Mutations in a minibinder against a Micrarchaeota LAGLIDADG domain protein

A helical methionine, with lysines close by on the same helix, offered a greasy foothold in an otherwise highly charged binding site. The target was a homing endonuclease LAGLIDADG domain-containing protein from Candidatus Micrarchaeota, possibly represented by a single domain, and the binder was an 86-residue minibinder. All structures and binding effects were predicted by computation, and none was measured.

Target sequence: MRIKMTPELAYLIGLWKGRRVPSGIGIRGSGEIREIFLKEIMKTLKIPPEKIQMTDRDVYFYHSAYRTFFEGAEKNQIDVFRKRNRYSSSYVAGMFDSCGGVEGDTPYLARASYKDQMLLELLGFRTRFIKGRLAIMTPREFIVFVKDSMKHSEVKKALMRSGNERDRR

Starting binder sequence: MSKKERKLIQMLRVFNWIRNESKEEPLDEDEYDVLVGLIAFISKLAKSLGIKITEEELIESFPDKEIREKLRRKLKAYKRRQRRAQ

In silico complex, binder last:
Amino acid sequence: MRIKMTPELAYLIGLWKGRRVPSGIGIRGSGEIREIFLKEIMKTLKIPPEKIQMTDRDVYFYHSAYRTFFEGAEKNQIDVFRKRNRYSSSYVAGMFDSCGGVEGDTPYLARASYKDQMLLELLGFRTRFIKGRLAIMTPREFIVFVKDSMKHSEVKKALMRSGNERDRR
Amino acid sequence: MSKKERKLIQMLRVFNWIRNESKEEPLDEDEYDVLVGLIAFISKLAKSLGIKITEEELIESFPDKEIREKLRRKLKAYKRRQRRAQ
């Protein structure tokens, strides 16, 4: 089977990479992020609920072709997602829904690598590592880029609020 | 809480999420396919736990008659495909 990148799959890979579990394809998480992951793998990947494994902390499934594809896309993320389009906006939205937050008025990615920083810089966002988190120094531009692809309601609400800071500055 | 009970709760939450979204936006074909698989699975898993949650109850929880009718048709077709794959 040949797997093709779609915006939906890009979102799911972004969601997955920062929370990935060692078994199969899965994430560590609870609450809304787990529900998003479950819905997306059933909708986008057609994984039947019978094949989904769950523990207290992890949700995952086994699929060798998707595992190879997910790992390949993440390994080569600069080549795959460096241009602004539906694929990169979905991928970054997935990353932010999974590992994003806001401290004060500054959005950040937890558990980000220097490769993630390079990707965001190539996409046109200024960033800095601050106390192990990748701070996004251009929040309004970032919000425009990801908001329509984000699915995590609480994270999205926090991000949108950071963009409204113009009235306080 | 057992693994099966945890899975039942999680799948019910995904089912409820899609149902709530259907109140705001029309469902696409992929969402219908997800719902059909969930309806069959939730009912079967609940039964194995001694909990009565029927496919008809899940379908009837949708207020829109057109959605209920489409789910019934798709669920019937889904079960036919499952028997052939066996």
């Amino acid at each position: 089977m040949r797997i093709k990148m779609t915006p939906e799959l890009a979102y799911l890979i972004g969601l997955w990479k920062g929370r990935r579990v060692p078994s199969g394809i899965g994430i560590r998480g609870s609450g809304e992020i787990r529900e998003i992951f479950l819905k997306e793998i059933m909708k986008t990947l057609k994984i039947p609920p019978e094949k989904i494994q769950m523990t207290d902390r992890d949700v995952y499934f086994y699929h060798s072709a998707y595992r190879t594809f997910f790992e390949g896309a993440e390994k080569n993320q600069i080549d795959v997602f460096r241009k602004r389009n539906r694929y990169s906006s979905s991928y970054v939205a997935g990353m932010f829904d999974s590992c994003g937050g806001v401290e004060g008025d500054t959005p950040y990615l937890a558990r980000a690598s220097y490769k993630d920083q390079m990707l965001l810089e190539l996409l046109g966002f200024r960033t800095r590592f601050i106390k192990g988190r990748l701070a996004i120094m251009t929040p309004r531009e970032f919000i425009v880029f990801v908001k329509d692809s984000m699915k995590h309601s609480e994270v999205k609400k926090a991000l949108m609020r950071s963009g409204n800071e113009r009235d306080r500055r | 809480m057992s693994k099966k009970e945890r899975k039942l709760i999680q799948m019910l939450r995904v089912f409820n999420w899609i149902r709530n979204e259907s109140k705001e936006e029309p469902l696409d074909e992929d969402e219908y396919d997800v719902l059909v698989g969930l309806i069959a699975f939730i009912s079967k898993l609940a039964k194995s736990l001694g909990i009565k949650i029927t496919e008809e109850e899940l379908i009837e929880s949708f207020p829109d008659k057109e959605i209920r009718e489409k789910l019934r048709r798709k669920l019937k077709a889904y079960k036919r495909r499952q028997r052939r794959a066996q």

The starting binder met the target mainly with two helices. Binder Met11 and Val14 in the first helix, and Val34 and Leu38 in the second, gathered around the methionine, target Met42. Acidic binder residues formed salt bridges with target Lys39, Lys43 and Lys46, while binder Arg6 paired with target Asp56. Each mutant carried one new binder mutation and was compared with the best design so far, initially the starting sequence.

The first mutant, p.Lys52Asp, left predicted binding about the same. Binder position 52 lay in a loop and had no persistent contact with the target as either lysine or aspartate. Reversing a charge away from the interface apparently mattered little, and the starting design was retained.

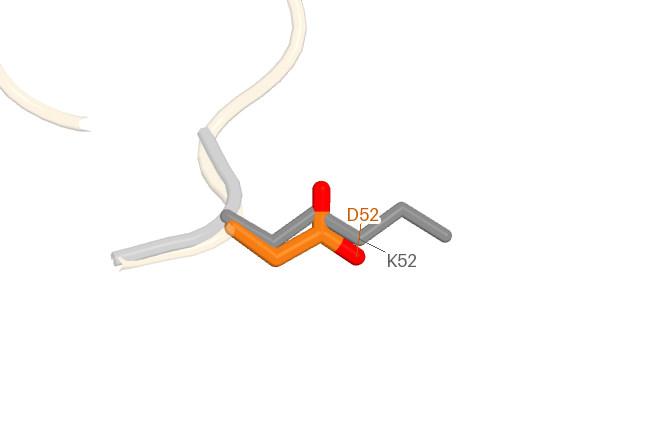
The binder mutation p.Lys52Asp, with the old side chain in gray and the new one in orange; target residues, blue in the close-ups, are too distant to be drawn here. Throughout, dashed lines are the polar contacts of just the one model drawn; some don't hold up in repeat predictions, and the text doesn't count them.

With p.Arg13Gly, predicted binding was again essentially unchanged. Binder Arg13, in the first helix, had rested against target Glu35, which glycine only grazed. Elsewhere, binder Gln10 gained a hydrogen bond to target Arg34 and a contact with Leu38, and binder Trp17 gained a hydrogen bond to target Glu32. These gains may have offset the missing side chain, or the arginine may have contributed little. The mutation was not kept.

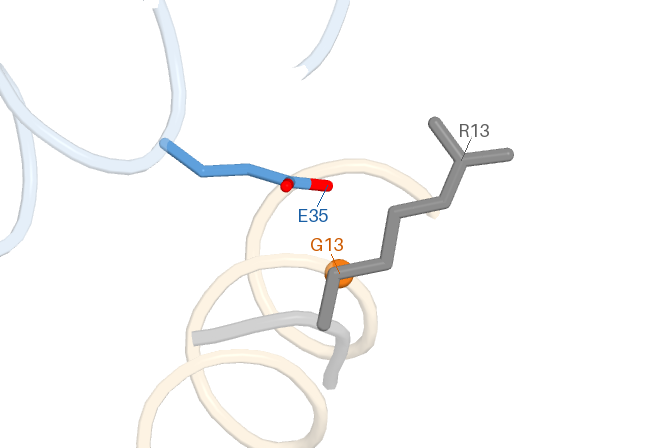
The binder mutation p.Arg13Gly, shown with target Glu35.

The p.Ile18Met mutant had stronger predicted binding and became the best design so far. Both isoleucine and methionine at this first-helix position lay against target Lys39. Binder Gln10 gained hydrogen bonds to target Arg34 and Glu35, and binder Lys7 gained one to the backbone of target Glu50. In exchange, binder Arg6 no longer nestled against target Asp56, and binder Glu21 lost its salt bridge to Lys39. A flexible, unbranched methionine may have let the helix settle better beside the hydrocarbon stem of the lysine, although the local contact alone did not explain the gain.

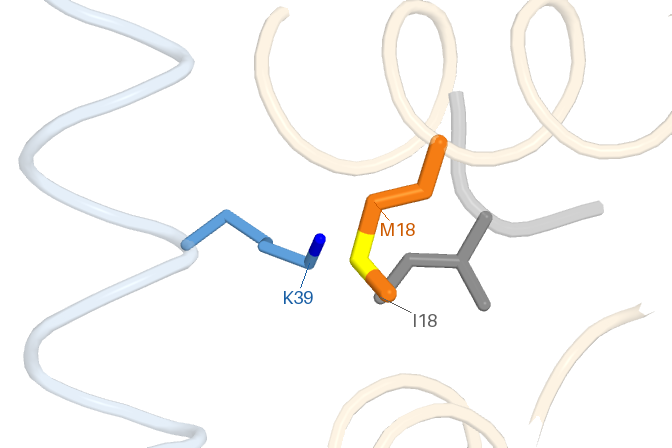
The binder mutation p.Ile18Met, shown with target Lys39.

Introducing p.Asp30Trp made predicted binding much weaker, and the mutant was discarded. Binder Asp30, in the second helix, had touched target Lys43 and formed a salt bridge with Lys46. Tryptophan kept the Lys43 contact but could not pair with a charge. Binder Trp17 also lost its hydrogen bond to target Glu32, and the return of the bridge from binder Glu21 to target Lys39 did not compensate. This lysine-rich patch appeared to suit a small acid far better than a large, neutral ring.

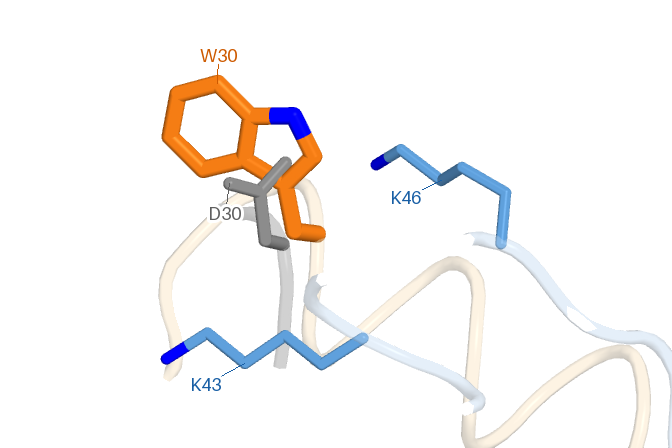
The binder mutation p.Asp30Trp, shown with target Lys43 and Lys46.

Predicted binding was stronger with p.Ile9Ala, which joined Met18 in the best design so far. Neither isoleucine nor alanine at this position in the first helix made lasting contact with the target. One turn away, however, binder Arg13 gained a salt bridge to target Glu35. Alanine favors helical structure more than the beta-branched isoleucine does, so the benefit may have come indirectly from a better-formed helix.

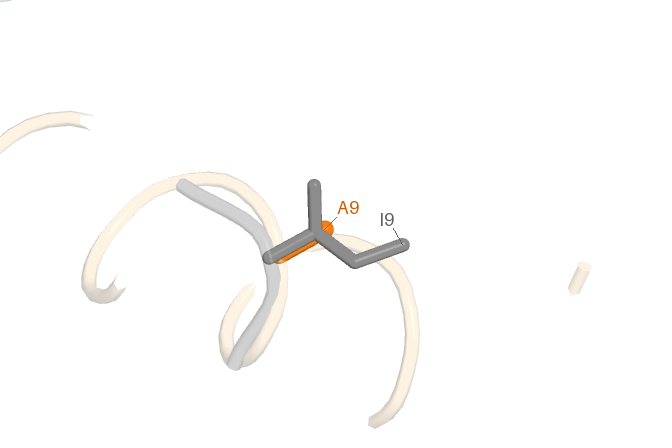
The binder mutation p.Ile9Ala, with no target residue near enough to be drawn.

For p.Gln10Phe, predicted binding was far weaker, so glutamine was retained. Binder Gln10 had hydrogen-bonded to target Arg34 and Glu35 while lying against target Leu38 and Met54. Phenylalanine touched all of these and also reached Val59, but its ring could form neither hydrogen bond. Binder Met11 gained contact with target Leu38, whereas binder Trp17 lost its hydrogen bond to Glu32 and its contact with Glu35. Broader nonpolar contact was probably poor compensation for covering charged groups without giving them a polar partner.

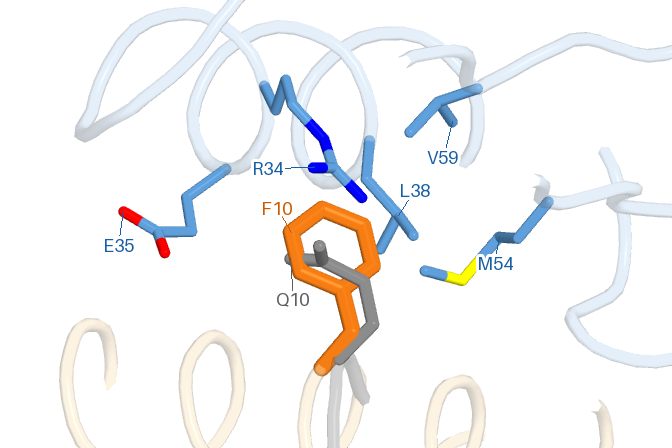
The binder mutation p.Gln10Phe, shown with target Arg34, Glu35, Leu38, Met54 and Val59.

The p.Phe41Gln mutant showed much weaker predicted binding and was set aside. Binder Phe41, in the second helix, had leaned on target Pro49 and Glu50, and glutamine reached the same residues. Binder Arg6 gained contacts with target Thr55 and Asp56, but binder Met11 drew away from target Ile52, and binder Val14 from target Lys39. Aromatic rings stack well against proline, and a flexible amide probably covered this surface less well and gave the neighboring nonpolar residues less support.

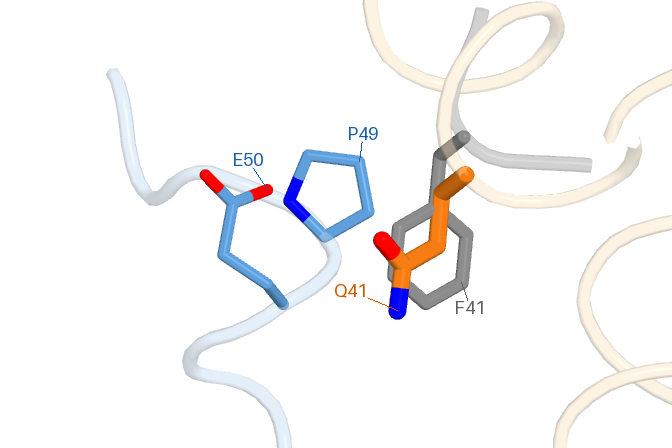
The binder mutation p.Phe41Gln, shown with target Pro49 and Glu50.

No appreciable change in predicted binding followed p.Glu31Asp. Binder Glu31, in the second helix, had formed salt bridges with target Lys39 and Lys43, and aspartate preserved both, giving up only the snug contact along Lys39. The long, flexible lysines could presumably reach either acid. The best design so far kept its glutamate.

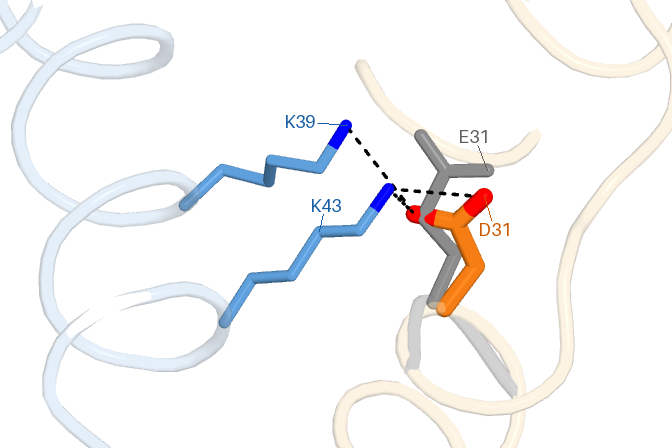
The binder mutation p.Glu31Asp, shown with target Lys39 and Lys43.

With p.Arg13Asp, predicted binding was weaker, and the mutation was dropped. Binder Arg13 by now formed a salt bridge with target Glu35, despite sitting near the positive target Arg34. Aspartate still touched Glu35 but confronted it with another negative charge. Binder Gln10 lost its hydrogen bond to Glu35 while moving against Arg34, and binder Met11 lost contact with target Pro49. Since glycine had been tolerated here in the starting design, repulsion seemed a likelier cause than the mere absence of arginine.

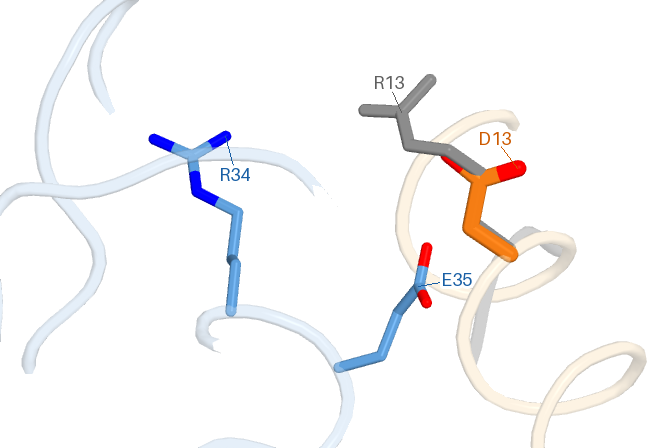
The binder mutation p.Arg13Asp, shown with target Arg34 and Glu35.

The p.Leu38Ile mutant was comparable to the best design so far in predicted binding and did not replace it. Either side chain at binder position 38, in the second helix, rested against target Met42, although with isoleucine binder Met11 lost contact with target Ile52. The position appeared to accept a different branching pattern when size and nonpolar character were preserved.

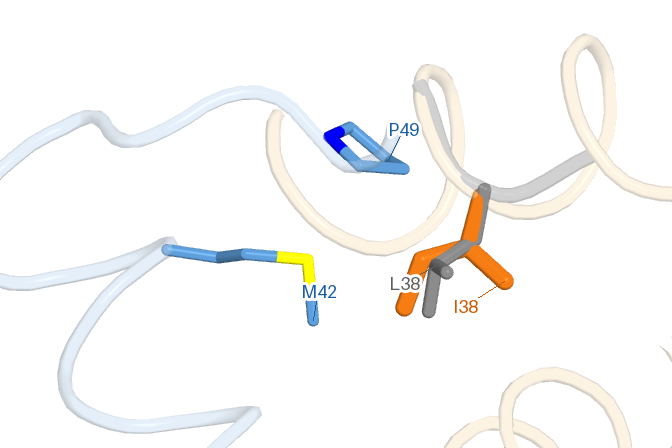
The binder mutation p.Leu38Ile, shown with target Met42 and Pro49.

Weaker predicted binding resulted from p.Glu31Trp, which was not carried forward. The salt bridges from binder Glu31 to target Lys39 and Lys43 disappeared, and tryptophan only brushed those lysines. Binder Leu38 also separated from target Met42, while binder Gln10 gained contact with target Arg34. Together with the tolerance of aspartate, this suggested that position 31 served mainly to supply a negative charge, though the bulk of the ring may also have interfered.

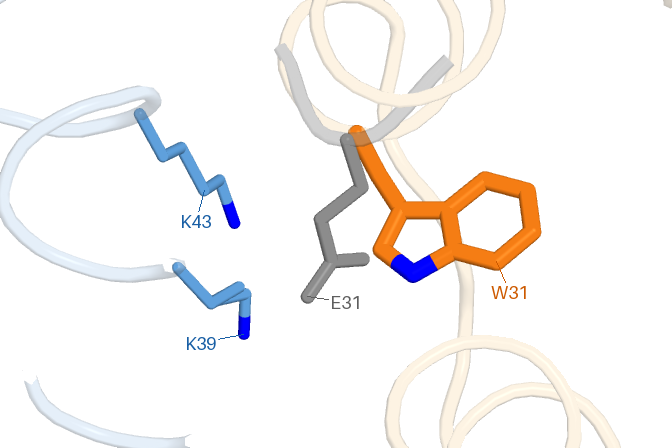
The binder mutation p.Glu31Trp, shown with target Lys39 and Lys43.

The p.Val34Trp mutation made predicted binding far weaker, and valine stayed. Binder Val34, in the second helix, had fitted against target Met42 and Lys43, whereas tryptophan lay against Lys39 and Lys43 and no longer met the methionine. Binder Met11 gained contact with Met42 but lost target Ile52. Binder Gln10 still touched target Arg34 but lost its hydrogen bonds to that residue and to Glu35. The ring was probably too large for the space and disturbed the seating of the first helix.

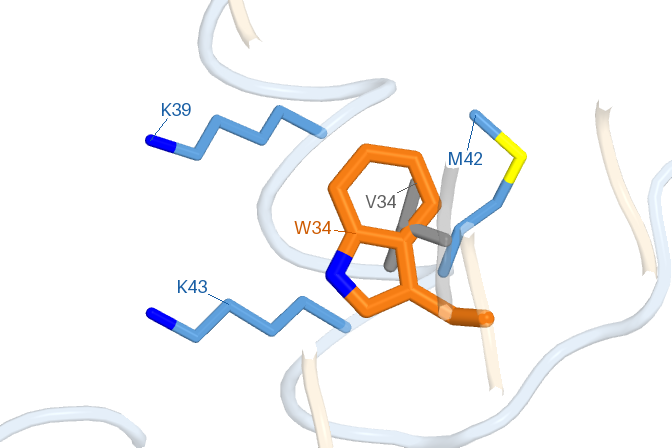
The binder mutation p.Val34Trp, shown with target Lys39, Met42 and Lys43.

The p.Trp17Tyr mutant gave stronger predicted binding and became the best design so far, with Ala9 and Met18 retained. Binder Trp17, in the first helix, had covered target Glu32, Glu35, Ile36 and Lys39 and hydrogen-bonded to Glu32. Tyrosine covered the same residues but bonded instead to the backbone of target Lys151, in a loop distant in sequence. Binder Gln10 also settled against target Arg34, and binder Glu21 against Lys39. The smaller ring apparently preserved the useful surface while its hydroxyl reached a better-placed partner.

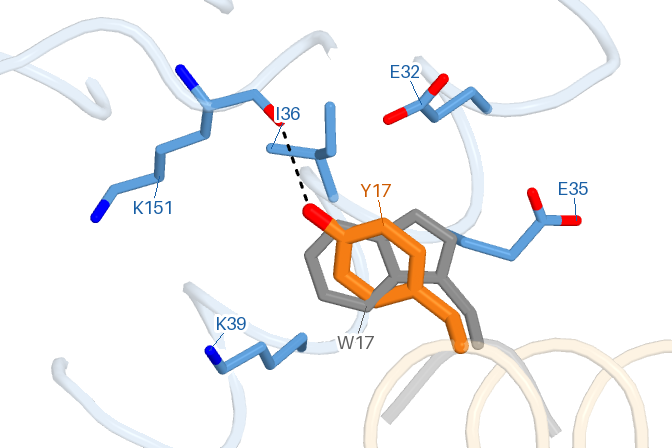
The binder mutation p.Trp17Tyr, shown with target Glu32, Glu35, Ile36, Lys39 and Lys151.

Predicted binding held roughly steady with p.Leu12Ile. Neither residue at binder position 12, in the first helix, engaged the target consistently, so a conservative exchange had little to alter at the interface. Leucine was retained.

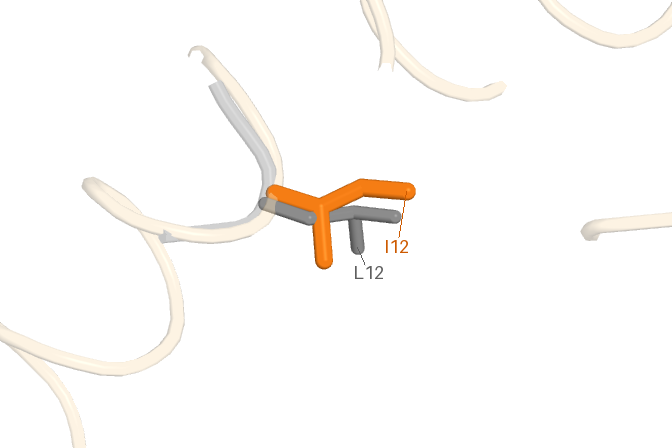
The binder mutation p.Leu12Ile, with no target residue near enough to be drawn.

With p.Val14Lys, predicted binding was much weaker, and the mutation was rejected. Binder Val14, in the first helix, had sat among target Glu35, Leu38 and Lys39. The mutant was modelled in a different pose, in which Lys14 had no persistent target contact. A long, charged side chain probably could not be accommodated in a tight, partly nonpolar space beside a target lysine.

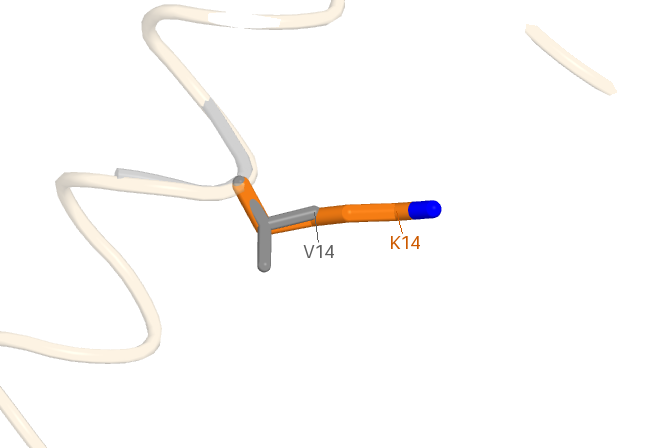
The binder mutation p.Val14Lys, with the old binder laid onto the mutant's pose and no target residue near enough to be drawn.

The best design overall was p.Ile9Ala/p.Trp17Tyr/p.Ile18Met. Its predicted binding was much stronger than that of the starting design, and its interface was modelled with confidence.

Final binder sequence: MSKKERKLAQMLRVFNYMRNESKEEPLDEDEYDVLVGLIAFISKLAKSLGIKITEEELIESFPDKEIREKLRRKLKAYKRRQRRAQ

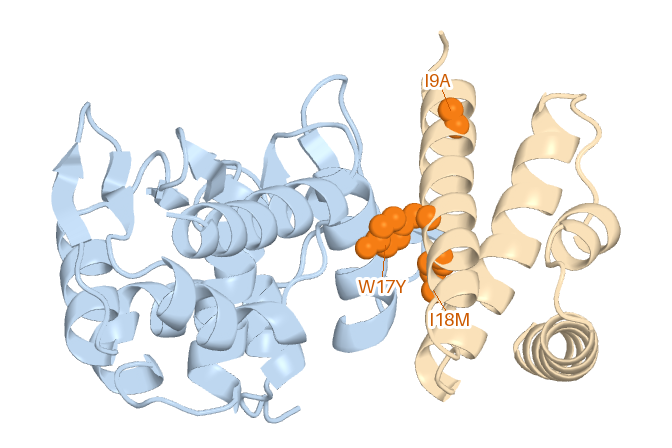
The whole final complex, with the target in pale blue, the binder in pale orange and the side chains that differ from the start as orange spheres.

Overall, the predictions favored a closely fitted nonpolar center with matched polar groups around it. In the center, they favored compact valines at binder positions 14 and 34, leucine or isoleucine at 38 against target Met42, and phenylalanine at 41 over target Pro49. On the lysine-rich side, they favored aspartate at binder position 30 for target Lys46 and either acid at 31 for Lys39 and Lys43. Along the first helix, the preferred residues were glutamine at 10 for hydrogen bonding near target Arg34 and Glu35, tyrosine at 17 to reach the Lys151 backbone, methionine at 18 beside Lys39 and, indirectly, alanine at 9. Binder Arg6, Lys7, Met11, Glu21 and Asp28 also contacted the target but were never varied. The changes to avoid, by these predictions, were tryptophan at binder positions 30, 31 or 34, lysine at 14, an acid at 13 facing target Glu35, and exchanging polar for nonpolar character at 10 or the reverse at 41.